# Side-chain substitutions in a minibinder against SoxR

The target is SoxR, a redox-sensitive transcriptional activator from Mycobacteriaceae. The site is a helical surface that combines hydrophobic side chains with several arginines.

Target sequence: MDTHELTPGEMAHRSGVAVSALHFYEREGLIHSRRTSGNQRRYARETLRRVAFIRMSQRLGIPLARIREALATLPTDRVPTSKDWAKLSAGWRQDLDDRILHLQRLRDNLTGCIGCGCLSLKTCLLTNPGDVLAEQGPGASRL

Starting binder, 68 residues: RSVMDLFFELMEAIDNGLTDIEEFKKFAAKKMKEYGLDTSSDIAIEITKQGIILLKNDLIDEEEALNQ

Modelled complex:
């Protein structure tokens, strides 16, 4: 076997993921294999780092489409350097921050909606009739 | 800095010749402190695991290169 290529079993052993995960990553366009004349998959040795990156990115909750886009930026005509790898997550911090902010807004709006019954001003006019100083709501007094 | 920047620093250290697993663990823990990352968190455990996998693979590749 070419020392630059790994079988599916070798890939699974060395990457720490099951062969089924390798097949899934390939179906999703995250890694590539070639086929031998016997129709057996072979993976370039550099694929080990791709799998490590995929695992890390999935742990962070990065969508597969974004992982695929990032991996597509790696050079194909040379071994990627650590600087090449470091660029792949550019923009992900901002994307995550935006999602956090969006979810916080949804949480806050949901609580506000529930708390005030804000589908209608009429629910909110009510000052609760218990204890009410609610007479002020309708503006019977002036302005 | 992000957690991915930490992972890339570990990858770079391995590329620059960090080959001992115990030294790697010490270096990773030091970097996690610098990033303010709890070393017992799930993400810290994953970073360490993936780093060790990469380190062991480089050792295998070096052995195979010497046998060429």
């Amino acid at each position: 076997m070419d020392t630059h290529e790994l079988t599916p079993g070798e890939m699974a052993h060395r990457s720490g993921v099951a062969v089924s995960a390798l097949h899934f990553y390939e179906r999703e366009g995250l890694i590539h294999s070639r086929r031998t004349s016997g129709n057996q998959r072979r993976y370039a040795r550099e694929t080990l780092r791709r799998v490590a990156f995929i695992r890390m990115s999935q742990r962070l909750g990065i969508p597969l489409a974004r992982i695929r886009e990032a991996l597509a930026t790696l050079p194909t005509d040379r071994v990627p350097t650590s600087k090449d790898w470091a660029k792949l997550s550019a923009g992900w911090r901002q994307d995550l921050d935006d999602r956090i902010l969006h979810l916080q807004r949804l949480r806050d709006n949901l609580t506000g909606c529930i708390g005030c019954g804000c589908l209608s001003l009429k629910t909110c006019l009510l000052t609760n009739p218990g204890d009410v100083l609610a007479e002020q709501g309708p503006g019977a007094s002036r302005l | 800095r992000s957690v991915m920047d930490l992972f890339f620093e570990l990858m770079e250290a391995i590329d620059n010749g960090l080959t001992d697993i115990e030294e790697f663990k010490k270096f990773a823990a030091k970097k996690m402190k610098e990033y303010g990352l709890d070393t017992s968190s799930d993400i810290a455990i994953e970073i360490t695991k993936q780093g060790i996998i990469l380190l062991k693979n480089d050792l295998i590749d070096e052995e195979e290169a010497l046998n060429q």

All structures here are computed, and every verdict on binding comes from a prediction about the interface rather than a measurement.

The binder's helix 1 lies across target Phe53, Met56, Leu60 and Trp85, while helix 3 runs from target Arg59 toward Arg14 and Arg45. Each design is built from and compared with the reference, the best design so far, which is initially the starting binder.

## 1. Position 1

Tyrosine in place of binder Arg1 ranks worse. The arginine, in a terminal loop, only grazes target Arg93, and the tyrosine finds no lasting partner. So small a change in contacts does not explain the result.

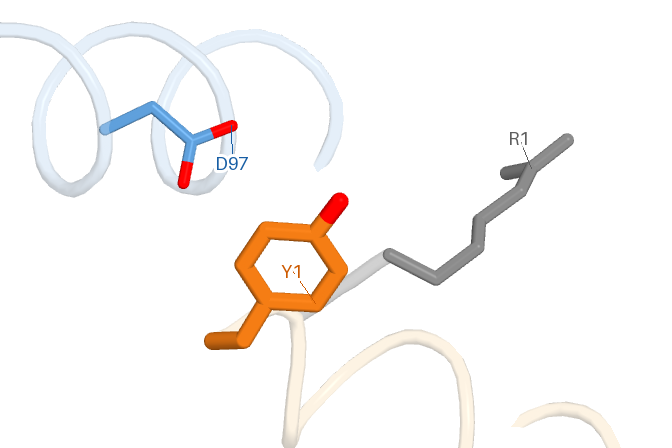
Tyrosine in place of Arg1 near target Asp97, with the old binder overlaid on the new pose; close-ups show old side chains gray, new ones orange and target residues blue. These views use one predicted model apiece and draw its polar contacts as dashes; some don't hold up in repeat predictions, and the text doesn't count them.

## 2. Position 8

Leucine in place of binder Phe8, in helix 1, is computed to be unfavorable. Both residues pack against target Phe53, Trp85 and Ala86. Elsewhere, binder Met4 reaches target Ser57 and binder Glu46 pairs with target Arg55. Since no partner is lost, a flat ring may simply fit this aromatic patch better than a branched chain.

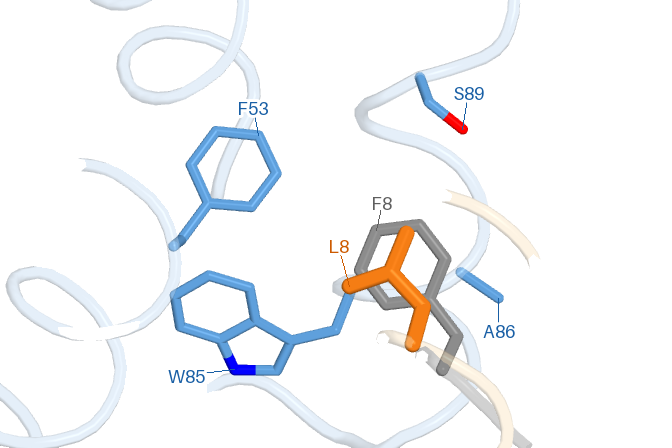
Leucine in place of Phe8, with target Phe53, Trp85, Ala86 and Ser89.

## 3. Positions 62 and 63

With phenylalanine in place of binder Glu62 and isoleucine in place of Glu63, the design ranks far worse and has no reliable docked arrangement. Neither helix 3 glutamate holds a steady contact with the target, so no lost contact accounts for this. Replacing charges with hydrophobic groups might disturb the binder itself.

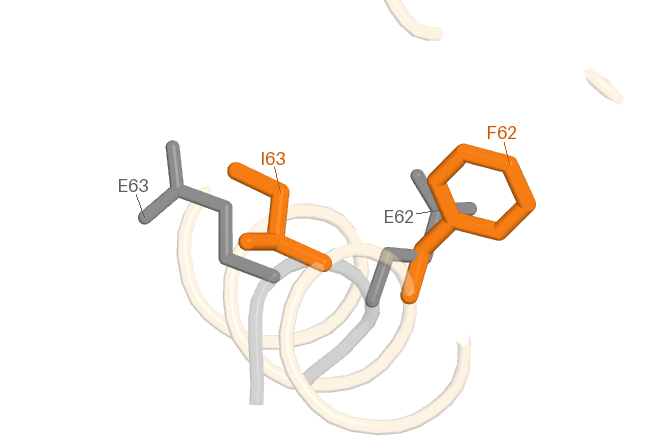
Phenylalanine in place of Glu62 and isoleucine in place of Glu63, with no target residue near enough to draw.

## 4. Positions 11 and 12

Phenylalanine in place of binder Met11, together with aspartate in place of Glu12, ranks worse. In helix 1, the methionine lies against target Arg49 and Trp85, whereas the ring keeps only Trp85. Asp12 retains the contact with target Ser82 and adds a hydrogen bond to it. Losing Arg49 may outweigh that gain, but the two effects cannot be separated.

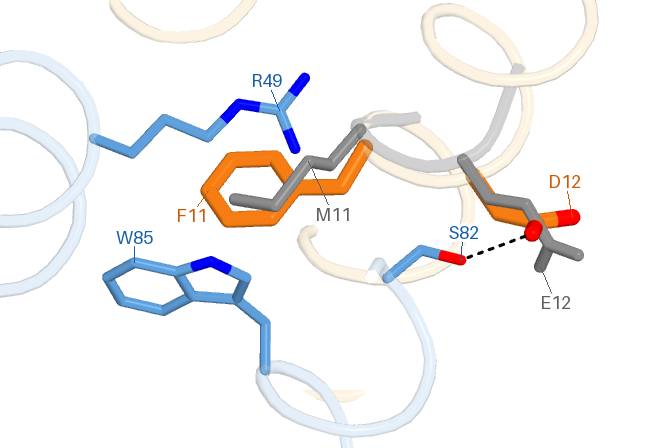
Phenylalanine in place of Met11 and aspartate in place of Glu12, with target Arg49, Ser82 and Trp85.

## 5. Positions 8 and 54

Histidine in place of binder Phe8, together with glutamine in place of Leu54, ranks better. His8 keeps the packing on target Phe53, Trp85 and Ala86, and its polar ring adds a hydrogen bond to target Ser89. In helix 3, Leu54 rests on target Arg49 and Ala52, while Gln54 only brushes Arg49.

Binder Asp15 gains a hydrogen bond to target Ser82, and binder Lys49 comes near the like-charged target Arg55. Binder Met4 and Met11 lose target Met56 and Trp85, respectively. The new hydrogen bonds may help, though neither substitution can take sole credit. Both are carried into the new reference.

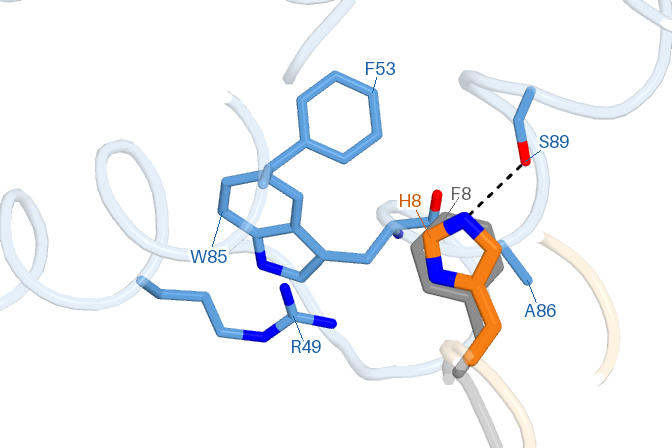
Histidine in place of Phe8, with target Arg49, Phe53, Trp85, Ala86 and Ser89.

## 6. Positions 4 and 50

Tyrosine in place of both binder Met4 and Gln50 is computed to be strongly unfavorable, and the binder cannot be placed with confidence. In the reference, Met4 nestles among target Phe53, Leu60, Ser89 and Trp92, and Gln50 in helix 3 touches target Ala52. Either rigid ring could be too bulky for the space a flexible chain occupies.

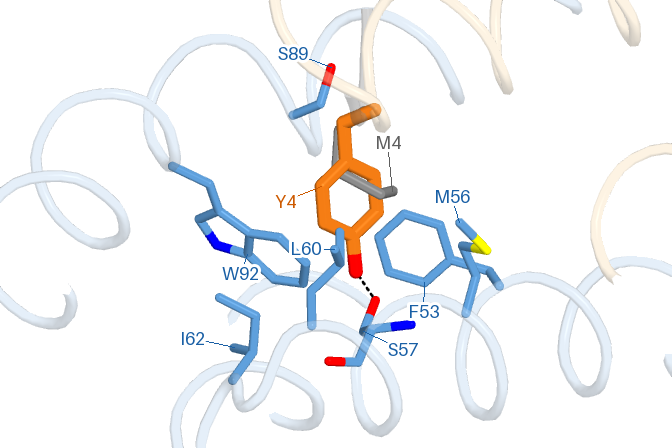
Tyrosine in place of Met4, with target Phe53, Met56, Ser57, Leu60, Ser89 and Trp92.

## 7. Position 8

The design with valine in place of binder His8 ranks worse. Valine still touches target Trp85 and Ala86 but loses Phe53 and the hydrogen bond to Ser89. Binder Met4 regains target Met56, and binder Gln54 hydrogen-bonds to target Arg49, without making up the difference. As with leucine, the inference is that this position prefers a ring.

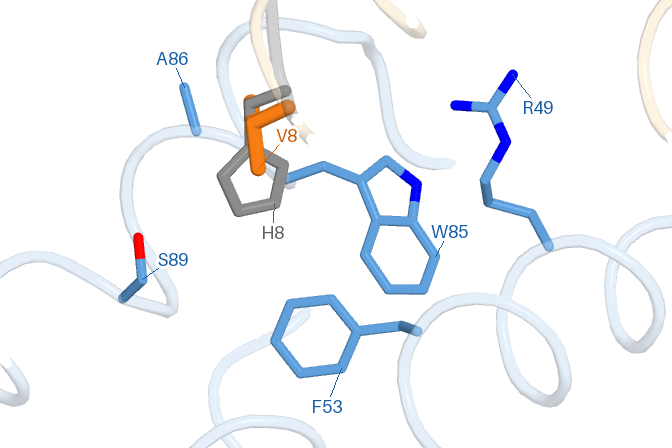
Valine in place of His8, with target Arg49, Phe53, Trp85, Ala86 and Ser89.

## 8. Position 57

Histidine in place of binder Asn57 ranks far worse, leaving the binding mode uncertain. This helix 3 asparagine packs against target Arg14 and Leu48 and forms hydrogen bonds with Arg14 that involve the backbones of both residues. A larger ring probably cannot reproduce the geometry of the compact amide.

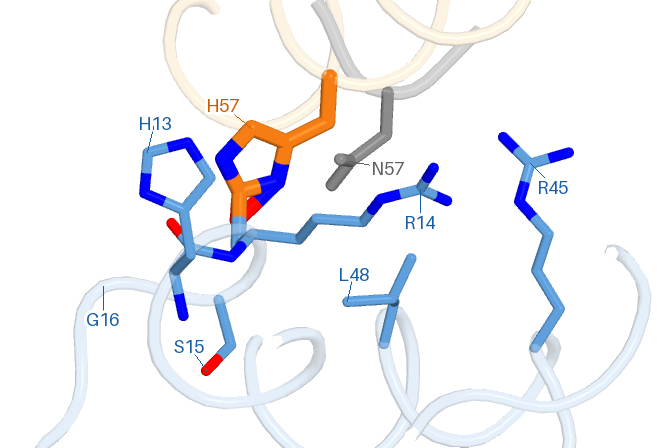
Histidine in place of Asn57, with target Arg14, Ser15, Arg45 and Leu48.

## 9. Position 46

Glycine in place of binder Glu46 is computed to be highly unfavorable. The glutamate, in helix 3, lies against target Met56 and Arg59 and forms a salt bridge with the latter. Glycine scarcely reaches either. Binder Lys49 is no longer close to target Arg55, but the missing side chain, and perhaps glycine's tendency to loosen helices, seems to matter more.

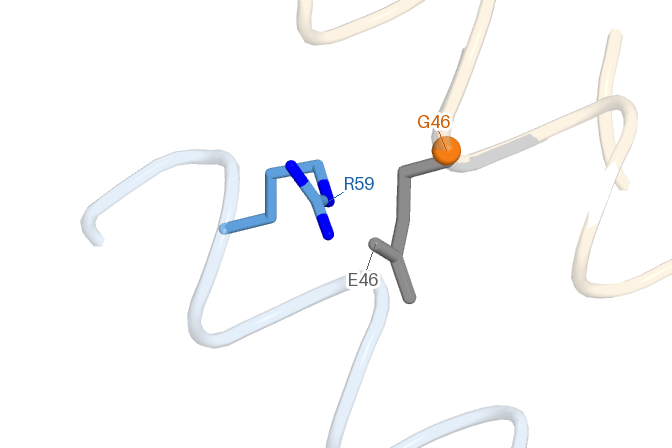
Glycine in place of Glu46 near target Arg59, with the old binder overlaid on the new pose.

## 10. Position 57

With glutamate in place of binder Asn57, the design ranks much worse and yields no dependable complex. An acid might seem suited to target Arg14, but glutamate is longer than asparagine and lacks its side-chain hydrogen-bond donor. Charge appears to be no substitute for the original hydrogen-bond pattern.

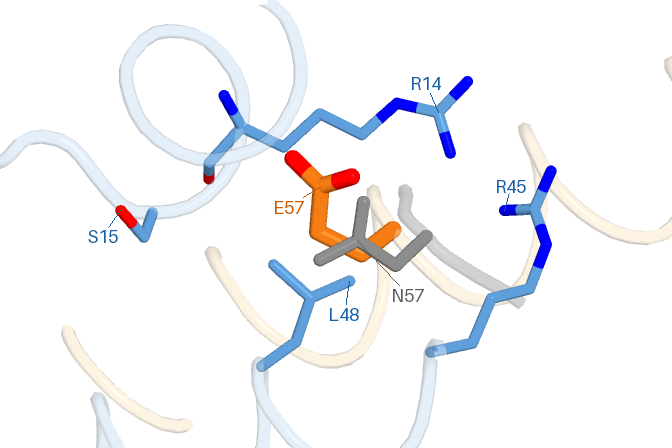
Glutamate in place of Asn57, with target Arg14, Ser15, Arg45 and Leu48.

## 11. Position 61

Glutamate in place of binder Asp61 ranks worse. From helix 3, the aspartate forms salt bridges with target Arg14 and Arg45. Glutamate keeps the packing and salt bridge with Arg45 alone, suggesting that its extra methylene moves the carboxylate out of position for Arg14.

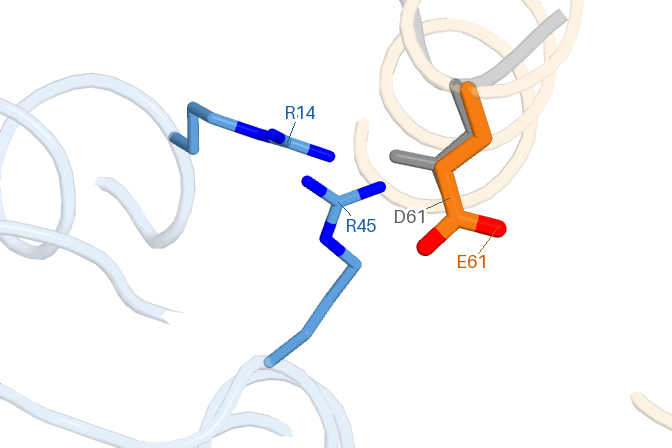
Glutamate in place of Asp61, with target Arg14 and Arg45.

## 12. Positions 11 and 54

Valine in place of binder Met11, combined with aspartate in place of Gln54, is computed to be unfavorable. Valine preserves the packing on target Arg49, while position 54 trades a faint contact with Arg49 for an equally faint one with target Ala52. Binder Met4 picks up target Met56, but binder Glu46 loses its salt bridge to target Arg59. These shifts do not identify which substitution is responsible.

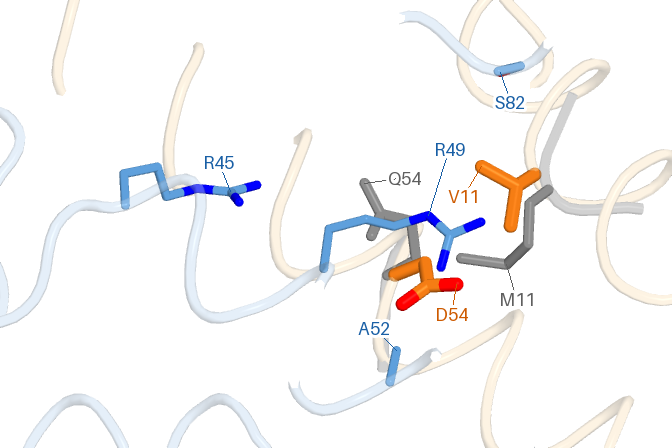
Valine in place of Met11 and aspartate in place of Gln54, with target Arg45, Arg49, Ala52 and Ser82.

## 13. Position 57

Threonine in place of binder Asn57 ranks far worse. It still packs on target Arg14 and Leu48 and hydrogen-bonds to Arg14, but the bonds involving backbone atoms disappear, as does the salt bridge from binder Glu46 to target Arg59. Together with histidine and glutamate, this suggests that the position depends on asparagine's particular shape and bonding.

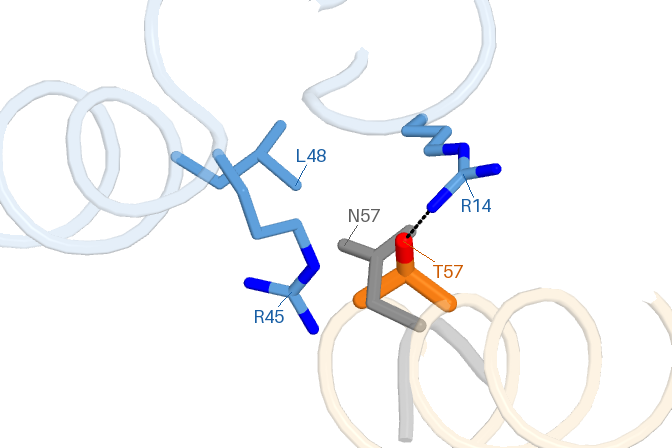
Threonine in place of Asn57, with target Arg14, Arg45 and Leu48.

## 14. Positions 12 and 42

A design with arginine in place of binder Glu12 and leucine in place of Asp42 ranks worse. Position 12 still rests on target Ser82, and position 42, in helix 3, still only skims target Arg59. The contacts offer no explanation, although a more positive binder may suit this arginine-rich site less well.

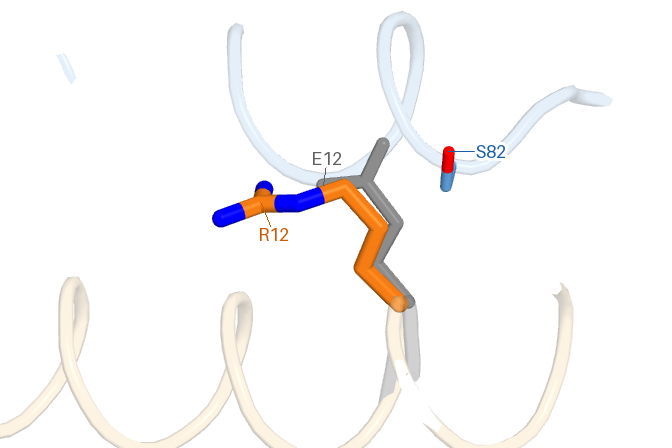
Arginine in place of Glu12, with target Ser82.

## 15. Position 50

Leucine in place of binder Gln50 is computed to be favorable. Where glutamine packs only on target Ala52, leucine also covers target Arg55 and Met56, plausibly because it suits the methionine and the nonpolar stem of the arginine. Binder Met4 regains target Met56. Binder Glu46 loses that contact and its salt bridge to target Arg59, which now pairs with binder Asp42. Leu50 joins the reference.

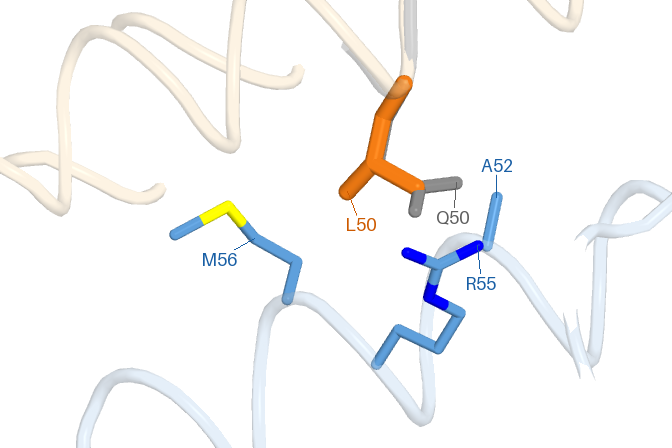
Leucine in place of Gln50, with target Ala52, Arg55 and Met56.

## 16. Position 46

With histidine in place of binder Glu46, the design ranks better. In the reference, the glutamate forms a salt bridge with target Arg55 and leans on target Arg59. Histidine gives up the bridge, but packs against target Arg55, Met56 and Arg59 and hydrogen-bonds to the Arg55 backbone. Binder Asp15 gains a salt bridge to target Arg49, while binder Leu50 loses target Ala52.

Given the glycine result, filling this space with a polar side chain seems more important than supplying a negative charge. His46 is carried forward.

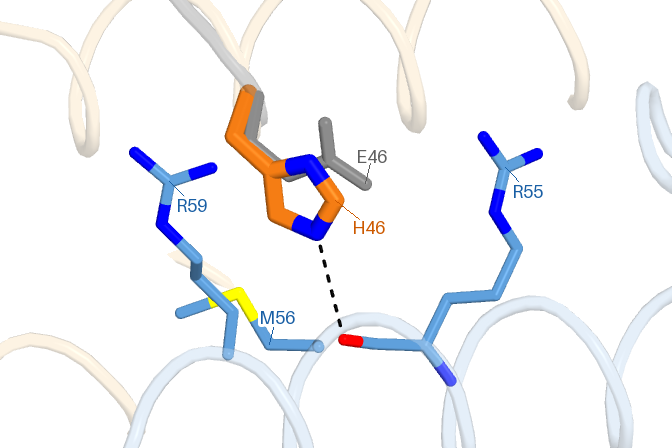
Histidine in place of Glu46, with target Arg55, Met56 and Arg59.

## 17. Positions 15 and 61

Alanine in place of binder Asp15, along with tyrosine in place of Asp61, ranks far worse, with no trustworthy placement on the target. In the reference, Asp15 in helix 1 pairs with target Arg49 and hydrogen-bonds to Ser82, while Asp61 bridges target Arg14 and Arg45. Removing both carboxylates probably costs these anchors, though the share of each is unknown.

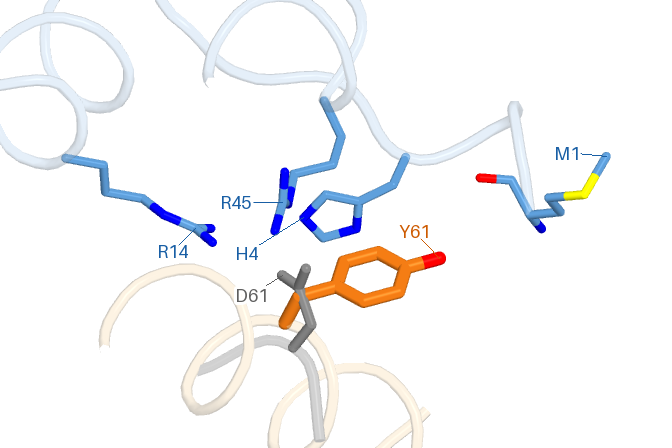
Tyrosine in place of Asp61, overlaid on the earlier design's pose, with target Met1, His4, Arg14 and Arg45.

## 18. Position 50

Isoleucine in place of binder Leu50 is computed to be unfavorable. It keeps the packing on target Arg55 and Met56 and adds Ala52, so the contacts do not explain the outcome. Branching next to the backbone may suit the helix less well.

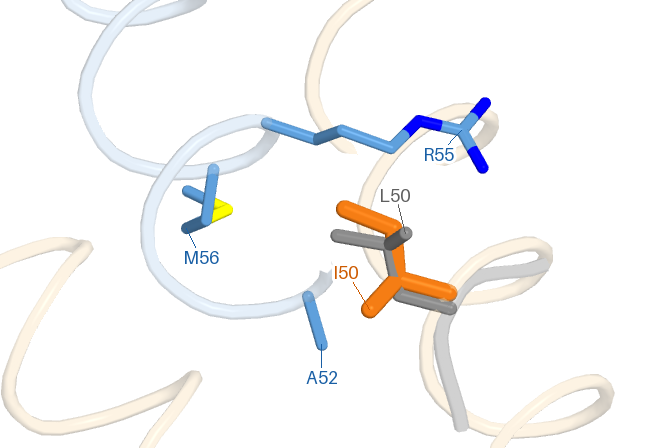
Isoleucine in place of Leu50, with target Ala52, Arg55 and Met56.

## The resulting complex

Design 16 is the overall best. It carries His8, His46, Leu50 and Gln54, ranks far better than the starting binder, and has a confidently predicted interface.

Final sequence: RSVMDLFHELMEAIDNGLTDIEEFKKFAAKKMKEYGLDTSSDIAIHITKLGIIQLKNDLIDEEEALNQ

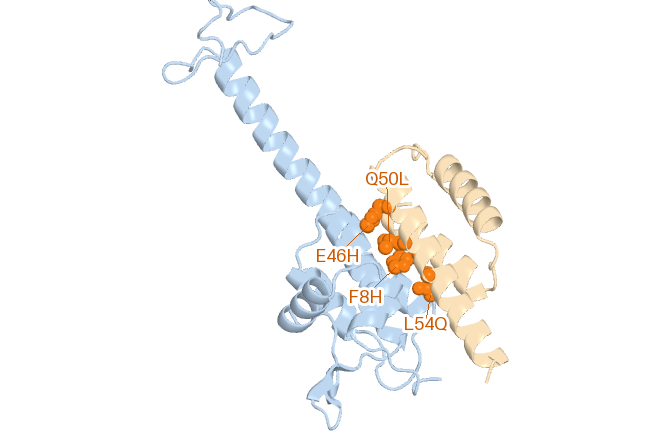
The final complex, with the target pale blue, the binder pale orange and side chains that differ from the start as orange spheres.

## What the target wants from a binder

On binder helix 1, the predictions favor a ring at position 8 against target Phe53, Trp85 and Ala86, with histidine also reaching Ser89. The best design retains flexible methionines at 4, among target Phe53, Met56, Leu60 and Trp92, and at 11, against target Arg49. Binder Asp15 engages target Arg49 and Ser82. These three positions are varied only in pairs with others, so their individual requirements are less certain.

On helix 3, the predictions favor histidine at 46 and leucine at 50 to cover target Arg55 and Met56, with binder Asp42 pairing with target Arg59. They also favor asparagine at 57 for its hydrogen bonds with target Arg14, and the short aspartate at 61 to span target Arg14 and Arg45.

They argue against leucine or valine at 8, glycine at 46, isoleucine at 50, glutamate at 61, and each replacement tried for Asn57. Paired tyrosines at 4 and 50, hydrophobic residues at both 62 and 63, and joint removal of the acids at 15 and 61 are also computed to be strongly unfavorable.